Minibinder variants against a Cytophagales peptidoglycan domain protein

The starting design is a 64-residue minibinder that rests three helices against its target, a peptidoglycan domain protein from Cytophagales. All structures and binding effects here are computed predictions, not measurements.

Target sequence: MAKFEDFAGKLLRLEGGYVNHPLDKGGPTKYGVILSVWQQYGHDKDGDGDIDAEDIKMLSEDDARYIAKKIFWDYFRADFILNQSVAEFIVDWGYHSGRKTVAKIVQRVLKVTIDGIVGAQTLAAINCADQEKLFDQLKSERTVFLENIVKRRPDQMVFYRGWMNRLKAFKYNPA

Starting design: QFSGKDLRRMEQLVREFVRLMKEGTDVPGAQEVFQQIMNLAERIGMTNEELKEVMERIMELMAQ

Predicted starting complex, target first:
């Protein structure tokens, strides 16, 4: 069964520190936590009465672990996904592209109810599928998803190499 | 906290799930049994930590 702490360690190593790229629609970001996510699920770090870029600069690794666990890992019920590689890929994708969007893609791939709610039916479909084939299919779907972003918004091409390098770093492990 | 009947039922479902997964010939049957595991856990009020123990039991049996 999948373990959050193994995922969180890899996530924090990959996401890096504070950035605020003008073309990044997420805006201020640290450890992969974007401003809008922290505004919705976090708290005022610097005590100034609002949540802004300065609060993002003040994020700790523990703040990012909280978001990664409570908002993303638990949304997918990833503790109950048996294969670590499948769990990590799904949650990583949700972390970057939206948890409900990715849950619906997974449900479409598995031909179950497409409601964005990860319940017993969705978990059963994930765990009973051929795990390597599911992992490879989800990687293919993420490739198409990223290609479609750039097709719709060509200025996002500046991020495409980084997105694909991250995608290629995910490897299937049967254990 | 859990009745002996409920614990025996959970172990029966876990072992049936593992059997179906090792055979690999009845994917819909395996999905149904996994859903029954999850539904039983909810019905008897398992915490997430207790349900994690059930998943660990599944993984242990799969490795045999």
């Amino acid at each position: 069964m999948a373990k959050f702490e193994d995922f969180a360690g890899k996530l924090l190593r990959l996401e890096g520190g504070y950035v605020n790229h003008p073309l990044d629609k997420g805006g201020p970001t640290k450890y992969g936590v974007i401003l809008s996510v922290w505004q919705q699920y976090g708290h005022d770090k610097d005590g100034d009465g609002d949540i802004d870029a300065e609060d993002i600069k003040m994020l700790s690794e523990d703040d990012a672990r909280y978001i990664a666990k409570k908002i993303f890992w638990d949304y997918f019920r990833a503790d109950f996904i048996l294969n670590q590689s499948v769990a990590e890929f799904i949650v990583d994708w949700g972390y970057h592209s939206g948890r409900k969007t990715v849950a619906k893609i997974v449900q479409r791939v598995l031909k179950v109810t497409i409601d964005g709610i990860v319940g017993a039916q969705t978990l059963a479909a994930i765990n009973c599928a051929d795990q390597e084939k599911l992992f490879d299919q989800l990687k293919s779907e993420r490739t198409v998803f990223l290609e479609n972003i750039v097709k719709r918004r060509p200025d996002q091409m500046v991020f495409y190499r980084g997105w694909m390098n991250r995608l290629k770093a995910f490897k299937y492990n049967p254990a | 906290q859990f009745s002996g009947k409920d614990l025996r039922r959970m172990e029966q479902l876990v072992r049936e799930f593992v059997r179906l997964m090792k055979e690999g010939t009845d994917v819909p049957g395996a999905q149904e049994v996994f859903q029954q595991i999850m539904n039983l856990a909810e019905r008897i009020g398992m915490t997430n930590e207790e349900l994690k123990e059930v998943m660990e039991r599944i993984m242990e049996l799969m490795a045999q």

The binder's second helix lays Q31, F34, Q35 and M38 along a small-sided, mostly nonpolar target helix face running from A120 to C128. From the first helix, F17 and M21 also reach target C128. The third helix covers the target's loop residues M1, D79, F80 and L82, with binder K52 forming a salt bridge to D79. Each variant is compared with the template, the best design so far. Edits are always in the binder, and target residues are identified as such.

I'm worried N48→H + L51→Y + M59→R might wreck binding. Should I be? Yes, binding is predicted to be far worse. In the template, N48 and L51 lie against target F80, and M59 against target M1 and L82. The variant cannot be placed reliably, perhaps because added rings and a charge suit this greasy patch poorly.

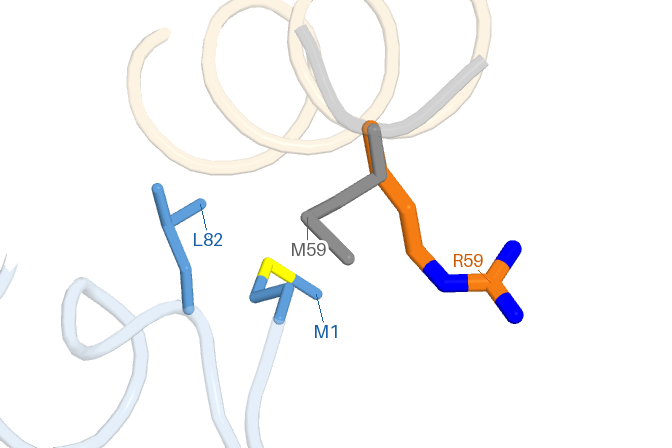
M59→R beside target M1 and L82, with the old side chain gray, the new one orange and target residues blue. Here and below, any dashes link polar atoms that lie close in one sampled model; some don't hold up in repeat predictions, and the text doesn't count them.

Is K52→I + E56→I something I'd regret ordering? Probably; predicted binding falls sharply. Both original side chains reach target M1, and K52 also pairs with target D79. Isoleucine is shorter and branches near the backbone, so it may lack their reach, though no dependable pose shows this.

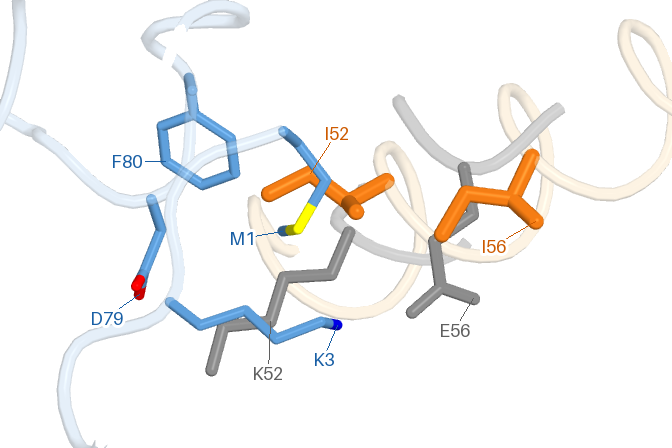
K52→I + E56→I laid onto the template's pose, near target M1, K3, D79 and F80.

Would you kindly tell me whether M21→L + V27→F + K52→S should bind more tightly or more loosely than the template? Far more loosely, by prediction, and with no settled position. Serine is probably too short to cover target M1 and D79 as K52 does, while the other edits reshape the surface facing target C128.

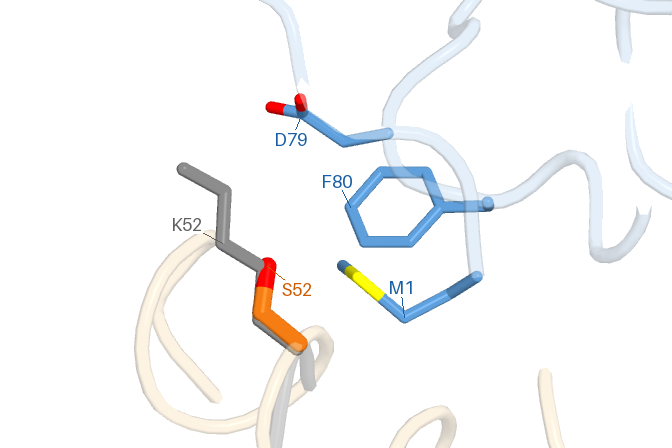
K52→S laid onto the template's pose, near target M1, D79 and F80.

Should I worry about A30→L + Q31→I + K52→H? Yes, modelled binding is much weaker. A30 only grazes target C128, while Q31 rests on target A124 and C128. The new contacts are uncertain, but neighboring branched side chains may crowd this spot, and histidine lacks lysine's flexible reach toward target D79.

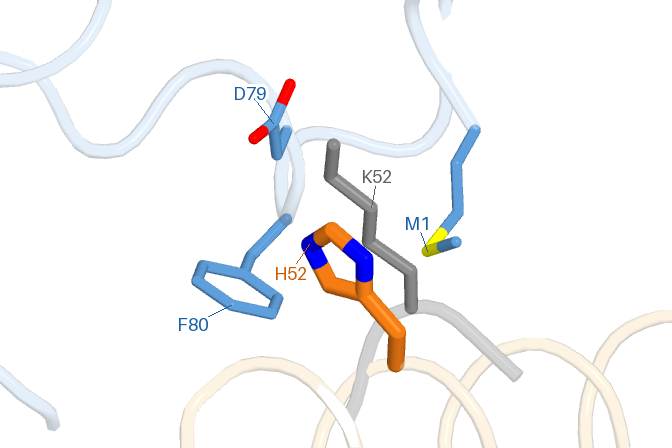
K52→H beside target M1, D79 and F80.

Would I regret ordering V27→Y + N48→V? Probably; binding is expected to be far worse. A large ring replaces a valine that just brushes target C128, and a branched nonpolar residue replaces the amide on target F80. With no trustworthy pose, the contacts cannot say which matters.

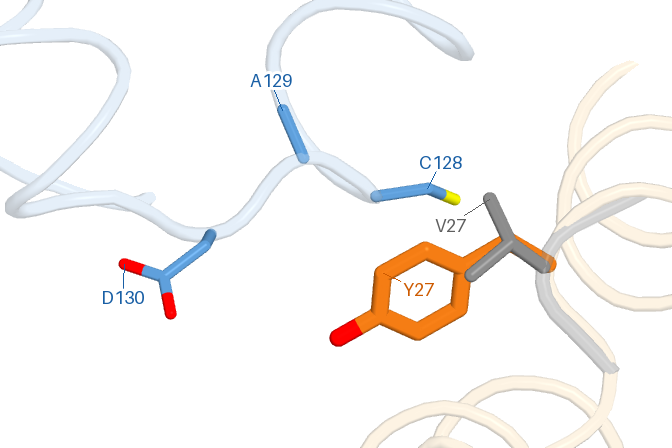
V27→Y laid onto the template's pose, near target C128, A129 and D130.

Could you tell me whether F17→Y + Q31→Y + E56→I tightens or loosens predicted binding? It loosens it greatly, leaving the binder's placement unclear. F17 nestles against target L82 and C128, where an added hydroxyl may be unwelcome. The other edits put a ring beside target A124 and shorten the side chain meeting target M1, so the blame could be shared.

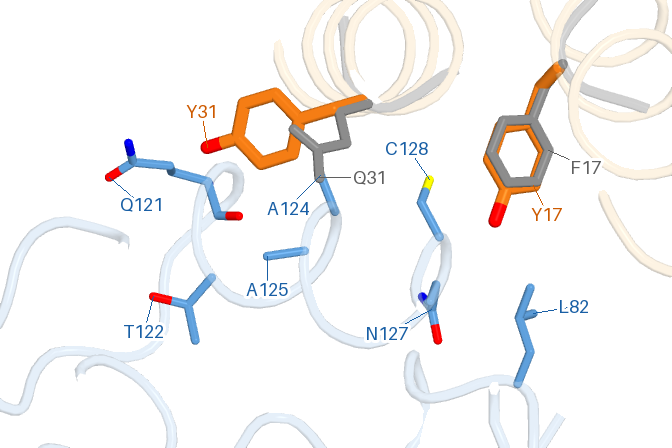
F17→Y + Q31→Y laid onto the template's pose, near target L82, A124 and C128.

I'm worried A30→G + F34→I might hurt binding. Should I be? Yes, a large loss is predicted. F34 spreads its ring over target L123 and A124, an area isoleucine probably cannot fill, and glycine tends to destabilize helices. Either could explain why no clear binding arrangement emerges.

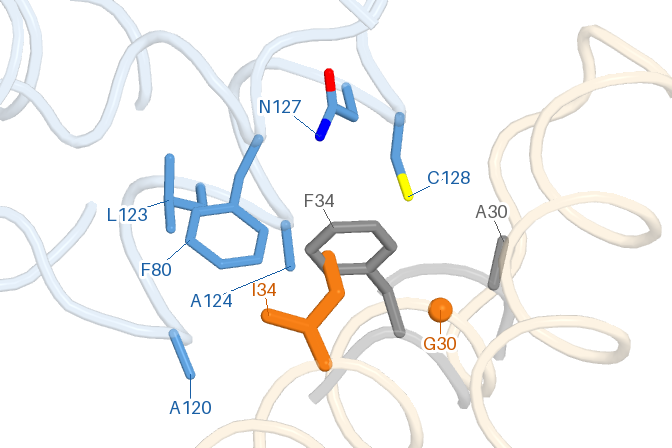
A30→G + F34→I beside target F80, L123, A124 and C128.

Is V27→A + K52→D an order I'd regret? Probably; computed binding is worse, and the binder sits differently. Position 52 leaves target M1 and D79, instead forming a salt bridge with target R77 and a hydrogen bond to the backbone of target A120. Position 27 now skims target P174 rather than C128. Repulsion between the new aspartate and target D79 may encourage the shift.

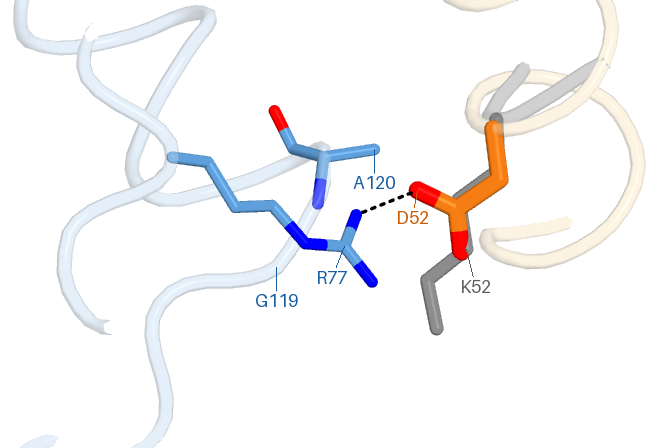
K52→D near target R77, G119 and A120, with the template laid onto the new pose.

Would you be so kind as to say whether F34→K + K52→Y + M59→W should bind more tightly or more loosely? Much more loosely, the prediction says, with no reliable fit. Lysine brings a charge to the nonpolar site F34 fills at target L123 and A124, which is probably costly. Bulky rings also replace flexible chains around target M1.

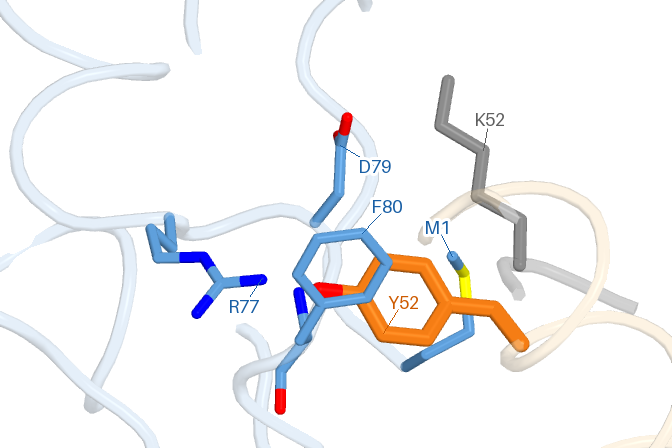
K52→Y laid onto the template's pose, near target M1, R77, D79 and F80.

Is N39→L + M55→I + E56→F cause for worry? Yes, predicted binding drops steeply. N39 hardly reaches target A120, but M55 lies among target M1, F80 and L82, with E56 also on target M1. Stiffer side chains may mold less well to these loops, though their contacts remain unresolved.

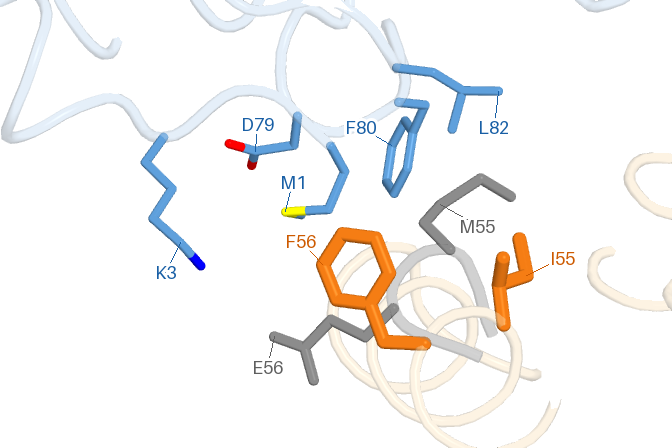
M55→I + E56→F laid onto the template's pose, near target M1, F80 and L82.

Would I be sorry to order V27→I + Q31→W + K52→Y? Probably; it is modelled to bind far less well and finds no convincing position. The edit at 27 is modest, but tryptophan may be too large for Q31's place on target A124 and C128, and tyrosine may fit poorly along target M1 and D79.

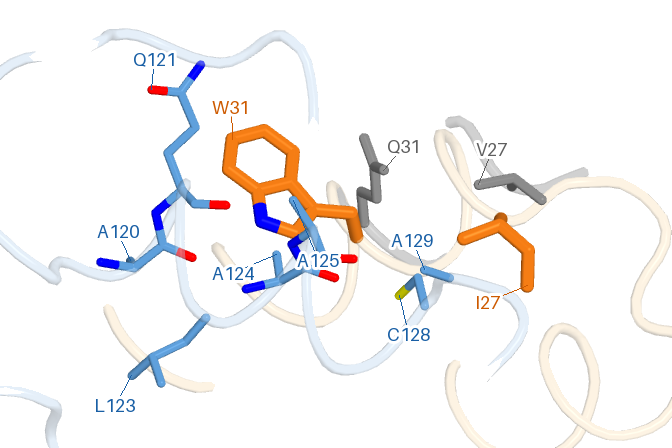
V27→I + Q31→W laid onto the template's pose, near target A124, A125 and C128.

May I ask whether V27→I + M38→Q is expected to bind more tightly or more loosely? Far more loosely in the prediction, without a definite pose. M38 contacts target F80 and A120. Glutamine is similar in length but polar, suggesting that this site prefers a greasy side chain, although the edit beside target C128 may contribute.

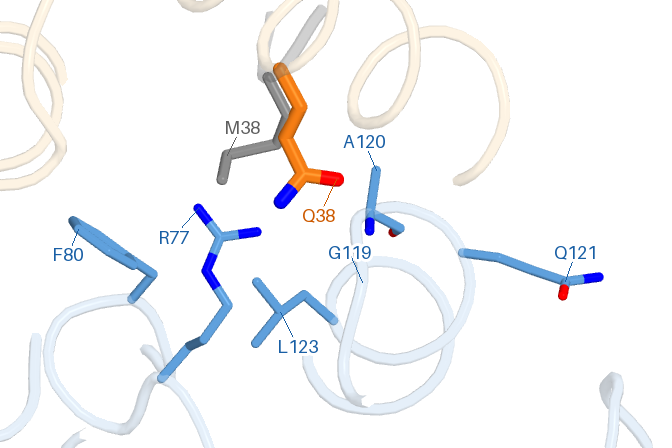
M38→Q laid onto the template's pose, near target F80, A120 and L123.

I'm worried about F17→R + A30→R + E56→G. Should I be? Yes, binding is predicted to worsen greatly. The arginines bring like charges to the nonpolar area F17 covers at target L82 and C128, and glycine removes the side chain touching target M1. Any of these might account for the binder's uncertain placement.

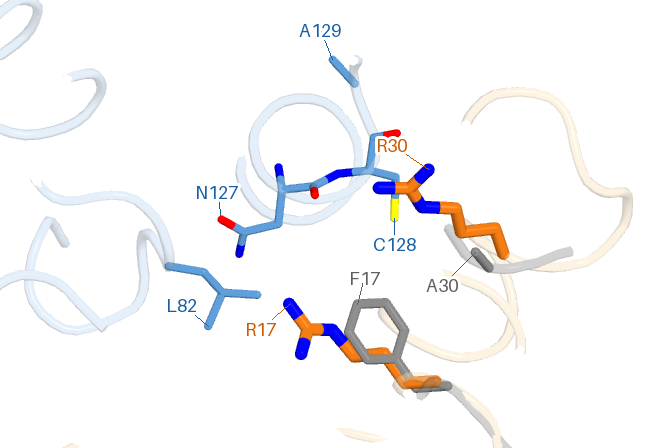
F17→R + A30→R laid onto the template's pose, near target L82, N127 and C128.

Is A30→M + M59→G something I'd regret ordering? No, predicted binding improves. Where A30 scarcely meets target C128, the longer M30 settles against it. G59, meanwhile, gives up methionine's contacts with target M1 and L82. The new nonpolar packing plausibly outweighs that loss, though neither edit is tested alone. Both carry forward into the new template.

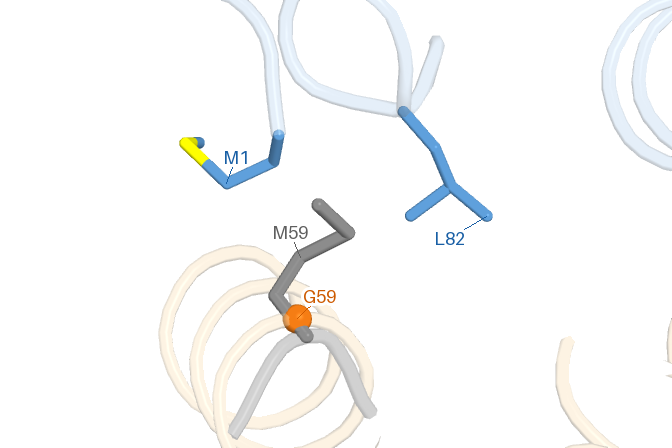
M59→G beside target M1 and L82.

Would you kindly say whether Q35→I + E53→K + G59→M should bind more tightly or more loosely than this template? More tightly, by prediction. I35 meets target A120, Q121 and A124 as glutamine does, but offers the alanines a greasier surface. M59 regains target M1 and L82, position 53 has no lasting target contact either way, and F34 loses a contact with target N127. The credit cannot be divided, and all three edits enter the template.

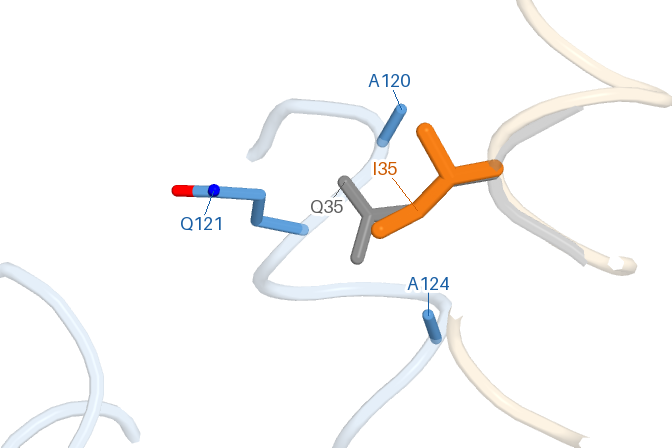
Q35→I beside target A120, Q121 and A124.

Should I fear that M30→V + M38→E will spoil binding? Yes, computed binding is far weaker, and no firm pose appears. Valine probably falls short of M30's hold on target C128, while glutamate puts a charge where M38 presses against target A120. That agrees with the glutamine variant at 38, though each has a companion edit.

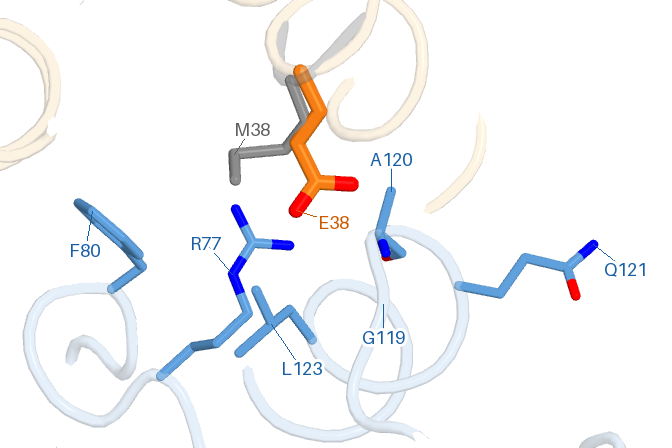
M38→E laid onto the template's pose, near target R77, F80 and A120.

Might I regret ordering M21→I + F34→K + I35→N? Probably; expected binding is much worse. M21 only skirts target N127 and C128, but F34 and I35 together cover target A120, Q121, L123 and A124. Making that pair charged and polar likely undermines the nonpolar face, though the variant's own contacts cannot be trusted.

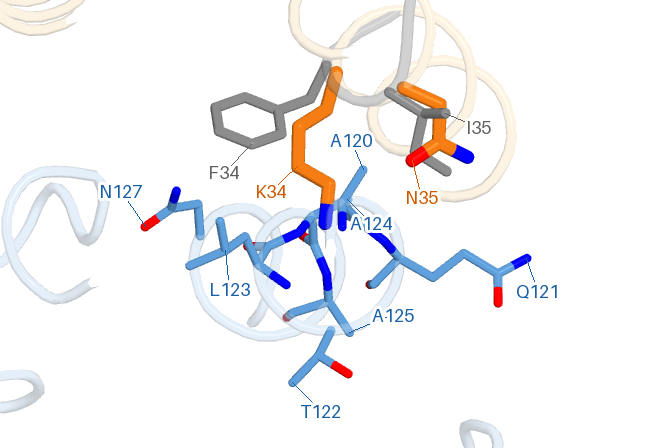
F34→K + I35→N laid onto the template's pose, near target A120, Q121, L123 and A124.

Could you please tell me whether M21→W + K52→M should bind more tightly or more loosely? Neither; it is predicted to bind about as well, so the template stays. W21 makes no stable target contact. M52 loses the salt bridge but still lies along target M1, D79 and F80, suggesting that a long, flexible chain matters more here than a positive charge.

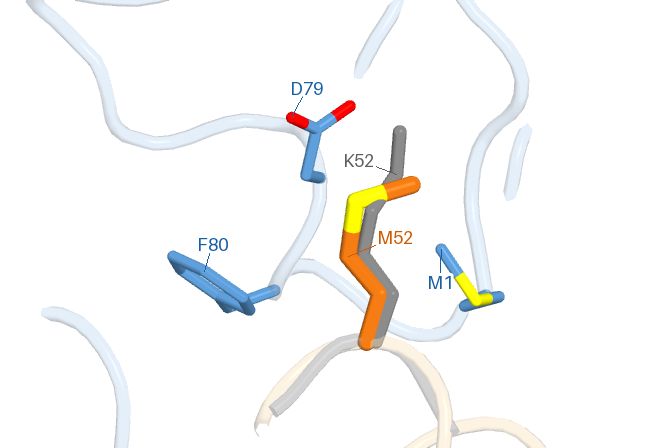
K52→M beside target M1, D79 and F80.

The best design overall differs from the start by A30→M + Q35→I + E53→K, with M59 restored. It is predicted to bind far better than the start, through a confidently modelled interface.

Final design: QFSGKDLRRMEQLVREFVRLMKEGTDVPGMQEVFIQIMNLAERIGMTNEELKKVMERIMELMAQ

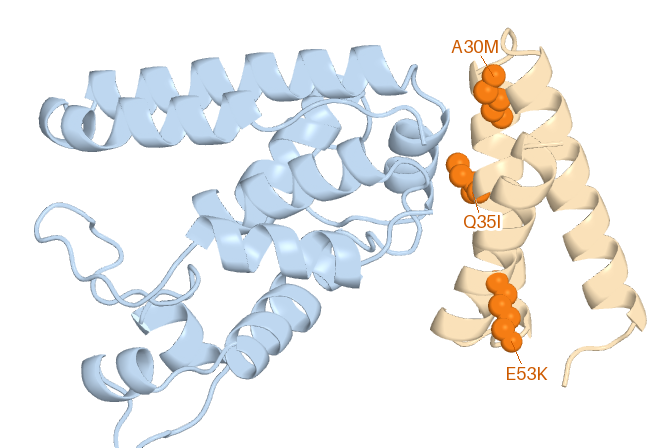
The final complex, with the target pale blue, the binder pale orange and side chains that differ from the start as orange spheres.

What does this target want from a binder? The predictions favor a largely nonpolar face against the target helix: F17 and M30 on target C128, Q31 on target A124 and C128, the F34 ring on target L123 and A124, and I35 and M38 on target A120. Over the loops, they favor keeping N48 and L51 on target F80, and long, flexible side chains at 52, 55, 56 and 59 around target M1. Lysine or methionine appears to serve at 52, while 21 and 53 contribute little direct contact.

Because every variant combines edits, the cautions are inferences. The predictions argue against charged or more polar residues at 17, 34 and 38, bulky rings at 27 and 31, and short, branched or aromatic replacements at 52 and 56.